# Fitting a nanobody to the helical face of an Hpt domain

This site poses a mixed chemical problem. Its helices present leucines, phenylalanines and a methionine alongside acidic, basic and amide side chains, so a binder must cover greasy surface without stranding polar groups away from water. The target was an Hpt domain-containing protein from an uncultured Eubacterium sp. Nobody measured binding here: all structures and outcomes came from a structure prediction model.

Target sequence: MQIKEFYGVIGSDYQKVFARLCSNAIITKFVKAFLQDESYCNFISEYKKGNLEDAFRAVHMFKGLCLNLGFENLSQSSIEITKALRGGKNDVTPQMIEKLTKDYNFVVENIKNIDD

Starting nanobody: QVQLVESGGGLVQPGGSLRLSCAASGFTFRDYAMSWVRQAPGEGFEWVSSISYSGVTVDGDSAKGRFTTSRDDAKNTLYLQMSNLQPEDTGVYYCATGENYVPPGEYLSWGQGTQVTVSS

Predicted structure:
């Protein structure tokens, strides 16, 4: 599928991203680079270890990336976790982790269907 | 305050190589993405490459196969290794910092730039 169709599939507004990046090729390049991003995995790993400061840093970075790429549902999931960890607290629930992981996997699997 | 200082530019023959450096201070370098951006005389800015906080690189079409972006978090330094330089690569090369490797509408900070001139 083409990059505009991808954004439709993930329920996100392609025009907002295009207004900033101004190129289908540039957007596709950065969306595909998301597959190599380590911030999601770093968050999961640090959170499981109980390293809440490092977990917050990772999910905050992940949230910023998702916002810049216009991944609307995944942005919302990561915002909720970022808020739950802000200021050294841990209000994260297993349901919040499950939602983040589901939203992440949905985006990643659909990126794999984007044509070169 | 945040400071980004580029160095390593100069005059080089077509086909030549240069290594640019960007020394960063005033922020926690390892937590930020970095970008190289260039400007040819009389033209707008062209994004060259970006590197994420964890070392993932994304290259613009002009850099593809010729330029390598890297970072050394222990030295707070960003690098651009340029090879097979052509006259079209002439310009001022800037480093810039952002929250992630996707080019933002505005970078958080810019360096002063270093001149690269490719001429016979």
């Amino acid at each position: 599928m083409q990059i505009k169709e991808f954004y439709g599939v993930i329920g996100s507004d392609y025009q907002k991203v295009f207004a900033r990046l101004c190129s289908n090729a540039i957007i596709t390049k950065f969306v595909k680079a998301f597959l190599q991003d380590e911030s999601y995995c770093n968050f999961i790993s640090e959170y499981k270890k109980g390293n809440l400061e490092d977990a917050f840093r990772a999910v905050h970075m992940f949230k910023g990336l998702c916002l810049n790429l216009g991944f609307e549902n995944l942005s919302q999931s990561s915002i909720e976790i970022t808020k739950a960890l802000r200021g050294g607290k841990n209000d994260v629930t297993p349901q919040m982790i499950e939602k983040l992981t589901k939203d992440y996997n949905f985006v990643v699997e659909n990126i794999k269907n984007i044509d070169d | 305050q945040v400071q980004l200082v580029e160095s390593g530019g100069g005059l080089v023959q077509p086909g030549g190589s240069l290594r640019l450096s960007c020394a960063a201070s005033g922020f926690t370098f390892r937590d930020y993405a970095m970008s190289w951006v260039r400007q040819a005389p009389g033209e707008g800015f062209e994004w060259v490459s970006s590197i994420s906080y964890s070392g993932v690189t994304v290259d613009g079409d002009s850099a593809k196969g010729r330029f390598t972006t890297s970072r050394d978090d222990a030295k707070n330094t960003l690098y651009l290794q340029m090879s097979n330089l052509q006259p079209e690569d002439t310009g001022v090369y800037y480093c810039a910092t952002g929250e992630n490797y996707v080019p933002p509408g505005e970078y958080l900070s810019w360096g002063q730039g270093t001149q690269v001139t490719v001429s016979s």

Numbering runs sequentially along each chain, without an antibody scheme. A script chose the replacements, all in the nanobody, and each variant was compared with the working design, meaning the best one so far.

## CDR3 and the nonpolar patch

With Tyr101→Ser, computed binding went down sharply. The binder's tyrosine had rested against target Phe30, Ala33 and Leu65, whereas the serine variant could not be placed on the target with confidence. Serine keeps a hydroxyl but lacks the ring's reach and surface, so the likely cost was lost nonpolar packing. Tyr101 stayed.

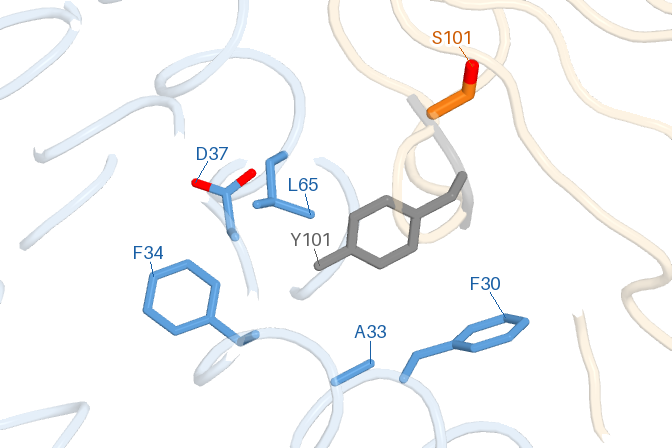
Tyr101→Ser, with the old side chain in gray, the new one in orange, and target Phe30, Ala33, Phe34, Asp37 and Leu65 in blue. In every panel, a dashed line is a polar contact in that particular model; the discussion ignores those that don't recur across predictions.

The pair Tyr101→Ser/Pro104→Asn also sent computed binding far down. The binder's Pro104 had made no consistent target contact, and a polar amide there did not rescue the loss of the ring. No reliable complex emerged, and the starting sequence remained the working design.

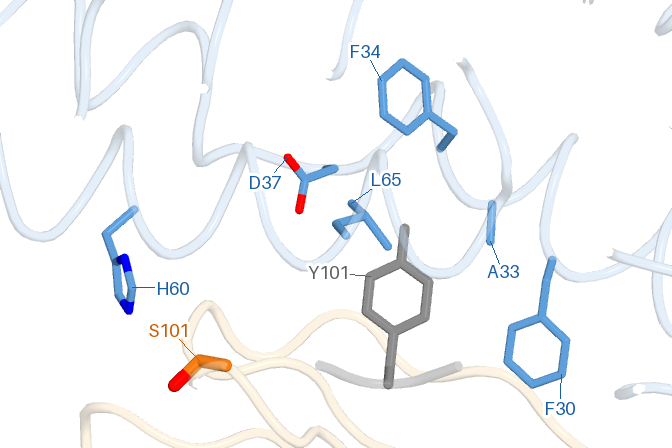
Tyr101→Ser from the double variant, laid onto the earlier pose near target Phe30, Ala33, His60 and Leu65.

## CDR2 and the acidic edge

Ser54→Ala lowered computed binding and was dropped. Both side chains lay against target Glu38, so the contacts did not explain the difference. Possibly a hydroxyl suited these polar surroundings better than a bare methyl group.

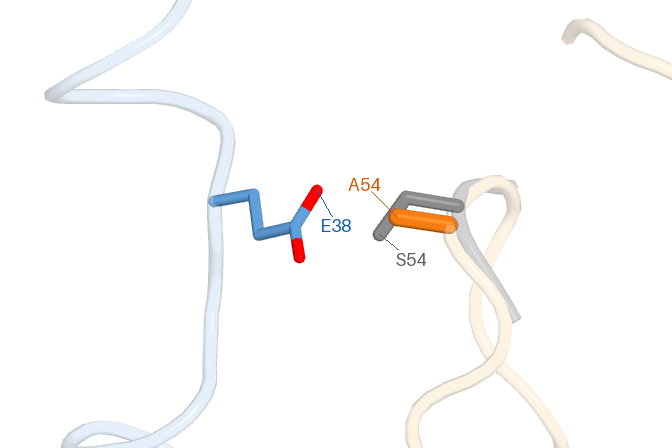
Ser54→Ala beside target Glu38.

Computed binding also went down with Ser54→Lys. A positive charge near target Glu38 looks attractive on paper, but the lysine only grazed Glu38 and Asn42 and formed no salt bridge. The long, flexible chain apparently gave up serine's close fit for little return, and it was not kept.

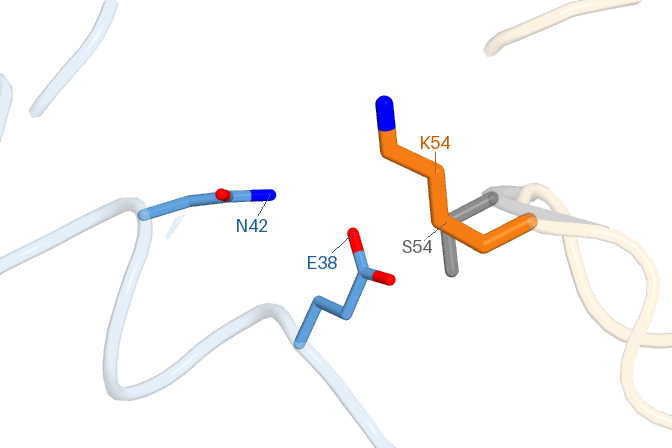
Ser54→Lys with target Glu38 and Asn42.

Ser54→Asn raised computed binding. Asparagine kept the contact with target Glu38 and added a hydrogen bond to the backbone of Gln36, suggesting that its short amide reached a partner that serine could not. Nearby, the binder's Tyr53 exchanged a hydrogen bond to target Asn42 for one to the Glu38 backbone, while binder Asp31 lost contact with target Met61. Asn54 entered the working design.

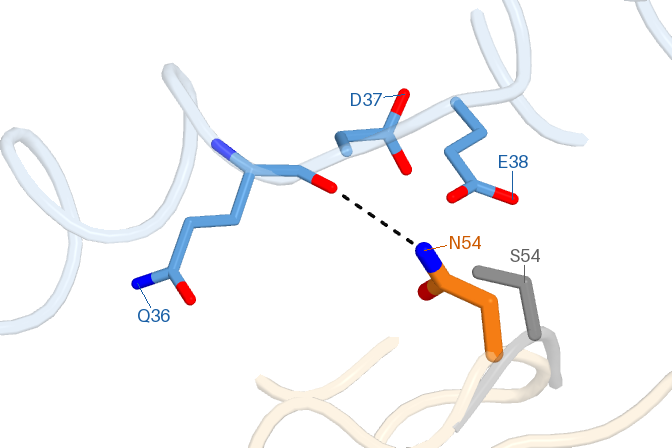
Ser54→Asn with target Gln36, Asp37 and Glu38.

## The CDR3 segment near target Leu21 and Phe30

With Pro103→Thr/Pro104→Leu, computed binding went up. The binder's Pro103 had leaned on target Phe30, while Pro104 had no steady partner. Afterwards, Thr103 only brushed target Asn68, but Leu104 settled against Leu21, Ile26 and Phe30.

Leucine suits such a hydrophobic cluster, and removing two constrained prolines may have let the loop deliver it there. This variant alone could not divide the credit between the replacements. Both were carried forward.

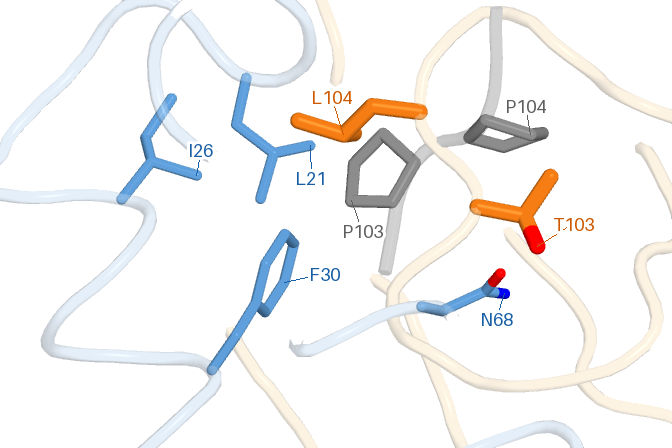
Pro103→Thr/Pro104→Leu, with the old binder laid onto the new pose, near target Leu21, Ile26, Phe30 and Asn68.

## The target's basic residues

Asp59→Ser, in CDR2, left computed binding essentially level. Either residue made a backbone hydrogen bond to target Lys29. A main-chain interaction can survive a change of side chain, which probably explains the indifference. The working design retained Asp59.

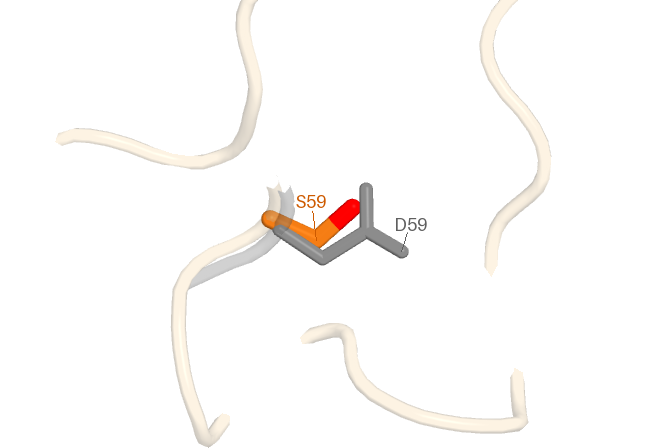
Asp59→Ser, with no target residue near enough to be drawn.

In CDR1, Asp31→Glu moved computed binding up. Glutamate preserved the salt bridge to target Arg57 but did not touch Met61, a contact that had come and gone with aspartate. Meanwhile, the binder's Arg30 no longer sat close to Arg57. The extra methylene may have allowed the opposite charges to pair while the two arginines stayed apart. Glu31 was adopted.

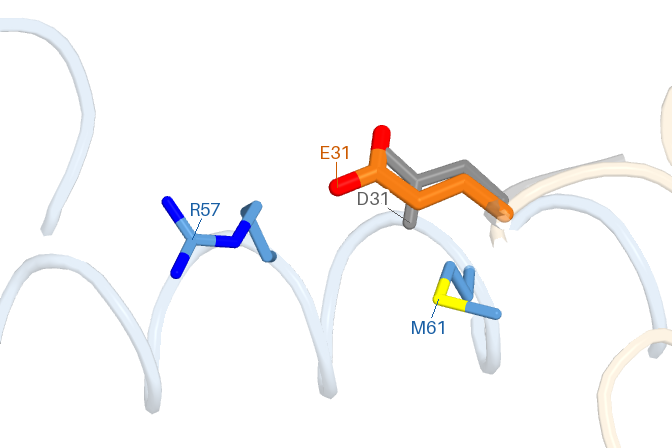
Asp31→Glu with target Arg57 and Met61.

## The central contacts and surrounding loops

Val102→Ser brought a steep fall in computed binding. This CDR3 valine had nestled among target Leu21, Phe30, Asn68 and Leu69, and without it the model found no dependable arrangement. A small hydroxyl side chain was presumably a poor substitute for branched hydrocarbon in a largely nonpolar spot. Val102 stayed.

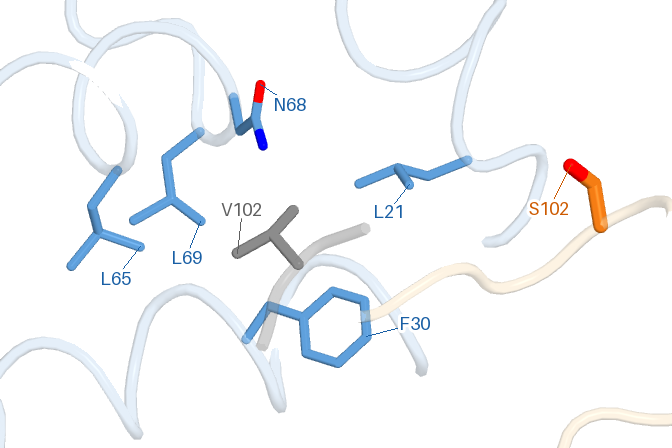
Val102→Ser laid onto the earlier pose, among target Leu21, Phe30, Leu65, Asn68 and Leu69.

Computed binding dropped heavily with Val58→Ile/Asn100→Val. In CDR2, Val58 had touched target Lys29 and Phe30. In CDR3, Asn100 had hydrogen-bonded to target Asn68 and the Gly64 backbone while lying against Leu65 and Asn68. A valine side chain cannot form hydrogen bonds, and isoleucine adds bulk, but with no trustworthy pose the blame could not be assigned. Neither was kept.

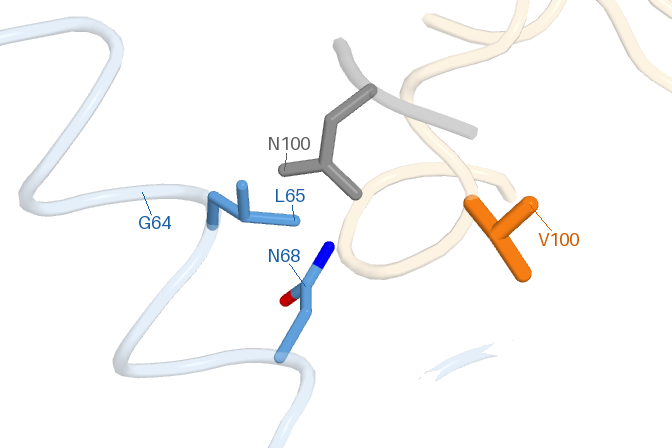
Asn100→Val laid onto the earlier pose, beside target Gly64, Leu65 and Asn68.

Asn54→Tyr/Tyr101→Ile took computed binding far down as well. In the working design, Tyr101 by now hydrogen-bonded to the backbone of target Phe30 and Phe34 in addition to its packing. Isoleucine offers neither ring nor hydroxyl, and the other replacement removed the amide that reached target Gln36. Either loss could have mattered, and the variant, whose placement was uncertain, was discarded.

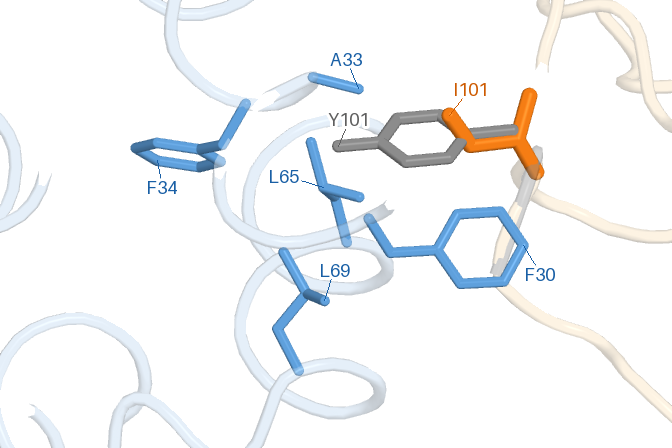
Tyr101→Ile with target Phe30, Ala33, Phe34, Leu65 and Leu69.

The reversion Thr103→Pro caused a large decrease in computed binding. Proline regained its contact with target Phe30, but the binder's Leu104 lost Phe30 and met target Arg20 and Asn68 instead. Threonine had hardly touched the target, so its value probably lay in permitting a loop shape that positioned the leucine. Thr103 was retained, a reminder that a residue can matter through its neighbour.

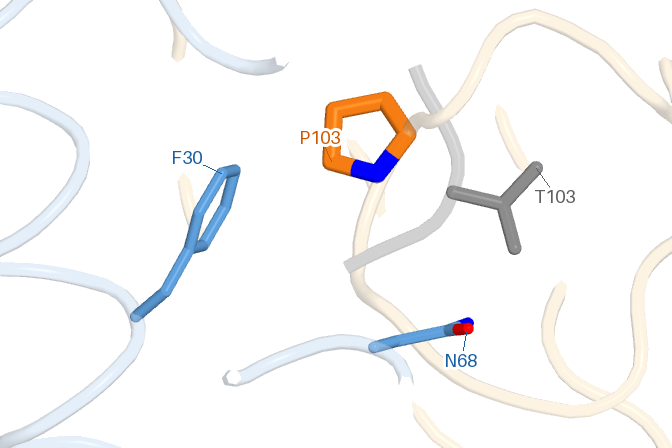
Thr103→Pro with target Phe30 and Asn68.

For Tyr101→Asn/Val102→Ile, computed binding went down a long way. Asparagine removed the ring that had covered target Phe30, Ala33 and Leu65, while isoleucine enlarged the side chain facing Leu21 and Leu69. No convincing complex was predicted, and both were dropped. The earlier serine result made the missing ring a plausible cause, leaving isoleucine's own effect unknown.

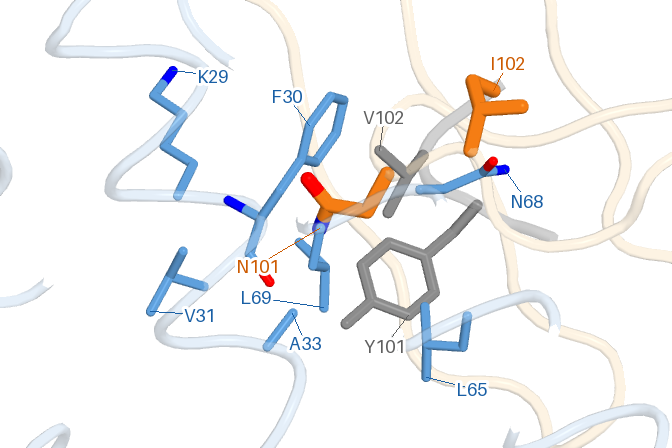
Tyr101→Asn/Val102→Ile laid onto the earlier pose, near target Phe30, Ala33, Leu65, Asn68 and Leu69.

Asn54→Thr/Tyr101→Arg cut computed binding severely. The variant had no well-defined pose and was set aside. Putting a charged arginine where tyrosine had met nonpolar target residues would probably carry a high desolvation cost, although threonine may also have forfeited the hydrogen bond to target Gln36.

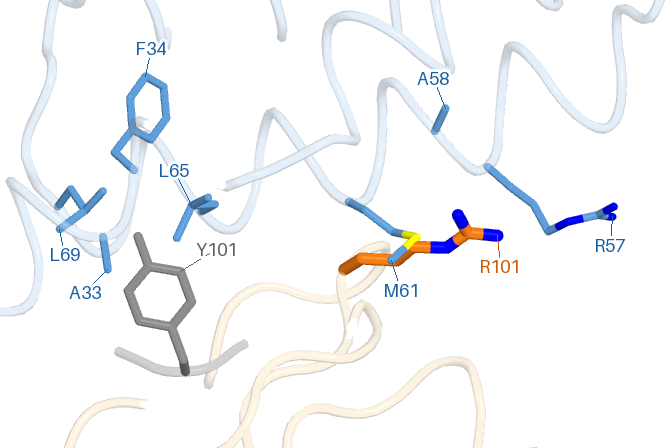
Tyr101→Arg laid onto the earlier pose, near target Ala33, Phe34, Arg57, Met61 and Leu65.

After Glu31→Val/Thr103→Ile, computed binding was much lower. Valine could not replace glutamate's salt bridge to target Arg57, and isoleucine put a larger, nonpolar group where threonine had skimmed Asn68. The model could not settle the binder reliably, and the two effects could not be separated. The working design stood.

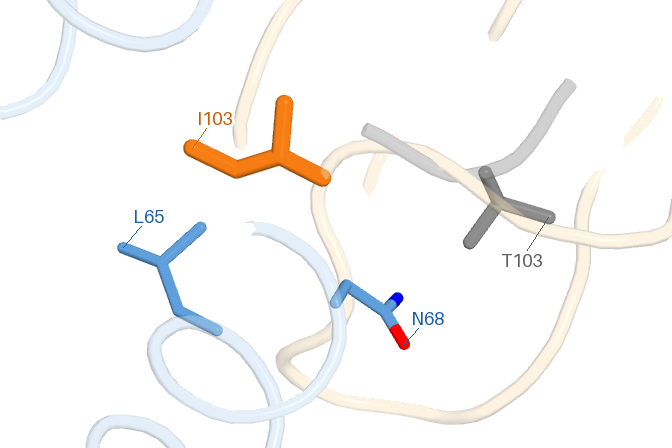
Thr103→Ile laid onto the earlier pose, beside target Leu65 and Asn68.

With Asn54→Ser/Tyr101→Trp, computed binding again went down sharply. Tryptophan covered target Phe30, Ala33, Phe34 and Leu65 but lacked tyrosine's hydrogen bonds to the backbone. Serine lost the bond to target Gln36 and scarcely reached Glu38. Elsewhere, binder Glu31 and Val102 gained contacts with target Met61 and Leu65 respectively, while binder Asn100 stopped packing against Asn68. The added nonpolar contact apparently did not make up for these losses, and the pair was rejected.

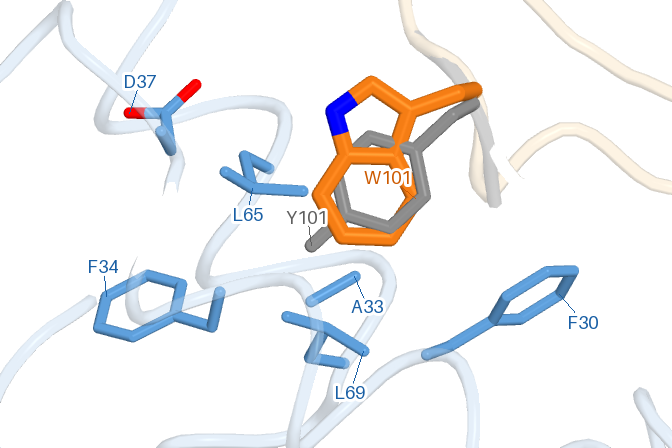
Tyr101→Trp with target Phe30, Ala33, Phe34, Asp37, Leu65 and Leu69.

## Along the CDR2 face

Val58→Tyr drove computed binding far down. The compact valine had fitted against target Lys29 and Phe30, whereas the tyrosine variant yielded no credible pose. Crowding by the much larger ring was a reasonable guess, and Val58 stayed.

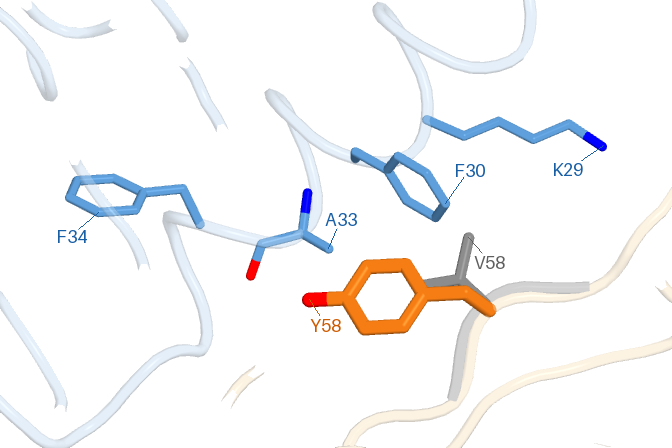
Val58→Tyr laid onto the earlier pose, near target Lys29, Phe30, Ala33 and Phe34.

On its own, Asn54→Ser brought computed binding down. Serine still lay against target Glu38 but lost the hydrogen bond to the Gln36 backbone, supporting that bond as the source of asparagine's advantage. The decline was smaller than when Tyr101→Trp came with it, which suggested that tryptophan had carried a cost of its own. Asn54 was kept.

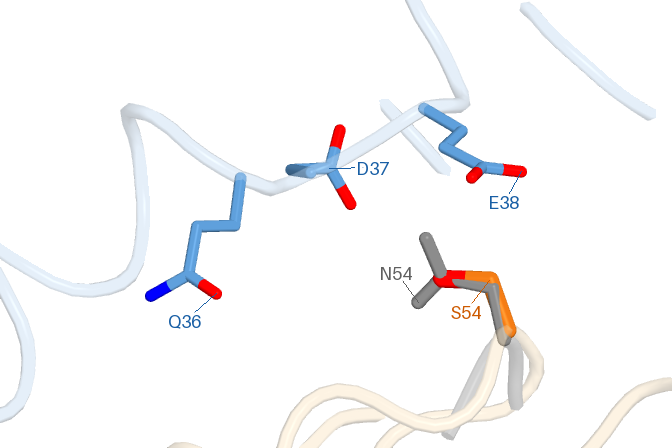
Asn54→Ser with target Gln36, Asp37 and Glu38.

## The interface as a whole

The best design overall carried Asp31→Glu/Ser54→Asn/Pro103→Thr/Pro104→Leu. Its computed binding was far above that of the starting nanobody, and its interface was predicted with confidence.

Final sequence: QVQLVESGGGLVQPGGSLRLSCAASGFTFREYAMSWVRQAPGEGFEWVSSISYNGVTVDGDSAKGRFTTSRDDAKNTLYLQMSNLQPEDTGVYYCATGENYVTLGEYLSWGQGTQVTVSS

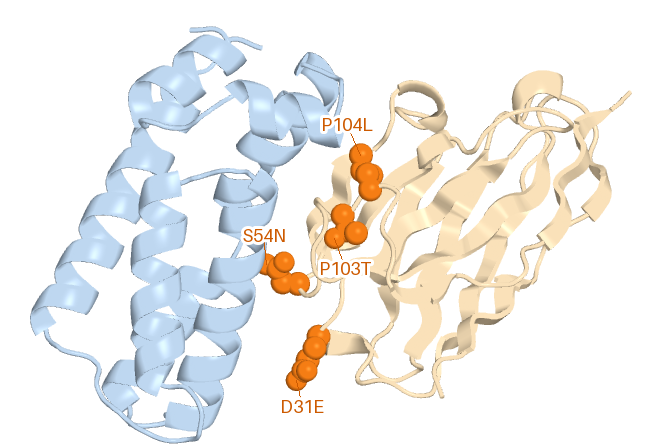
The whole final complex, with the target in pale blue, the binder in pale orange and the side chains that differ from the start as orange spheres.

For this target, the predictions favored a CDR3 that combined hydrophobic coverage with specific hydrogen bonds. Binder Tyr101 supplied both, covering target Phe30, Ala33 and Leu65 while bonding to the backbone. Val102 and Leu104 presented aliphatic side chains to target Leu21 and Phe30, with threonine preferred at 103, and Asn100 offered an amide to target Gly64 and Asn68.

Around that core, they favored a short amide at binder position 54 for the target's Gln36 backbone, glutamate at 31 for Arg57, and a compact valine at 58. The binder's Trp47 against target Ile26 and Phe30, Tyr53 bonding along Asp37 to Ser39, and Asp61 paired with Lys29 also belonged to the modelled interface, though none was varied.

The clearest things to avoid, by these predictions, were serine at binder position 101 or 102, proline just before Leu104, a bulky ring at 58, and alanine or lysine at 54. Every variant that gave up Tyr101 fared far worse, although most also carried a second replacement.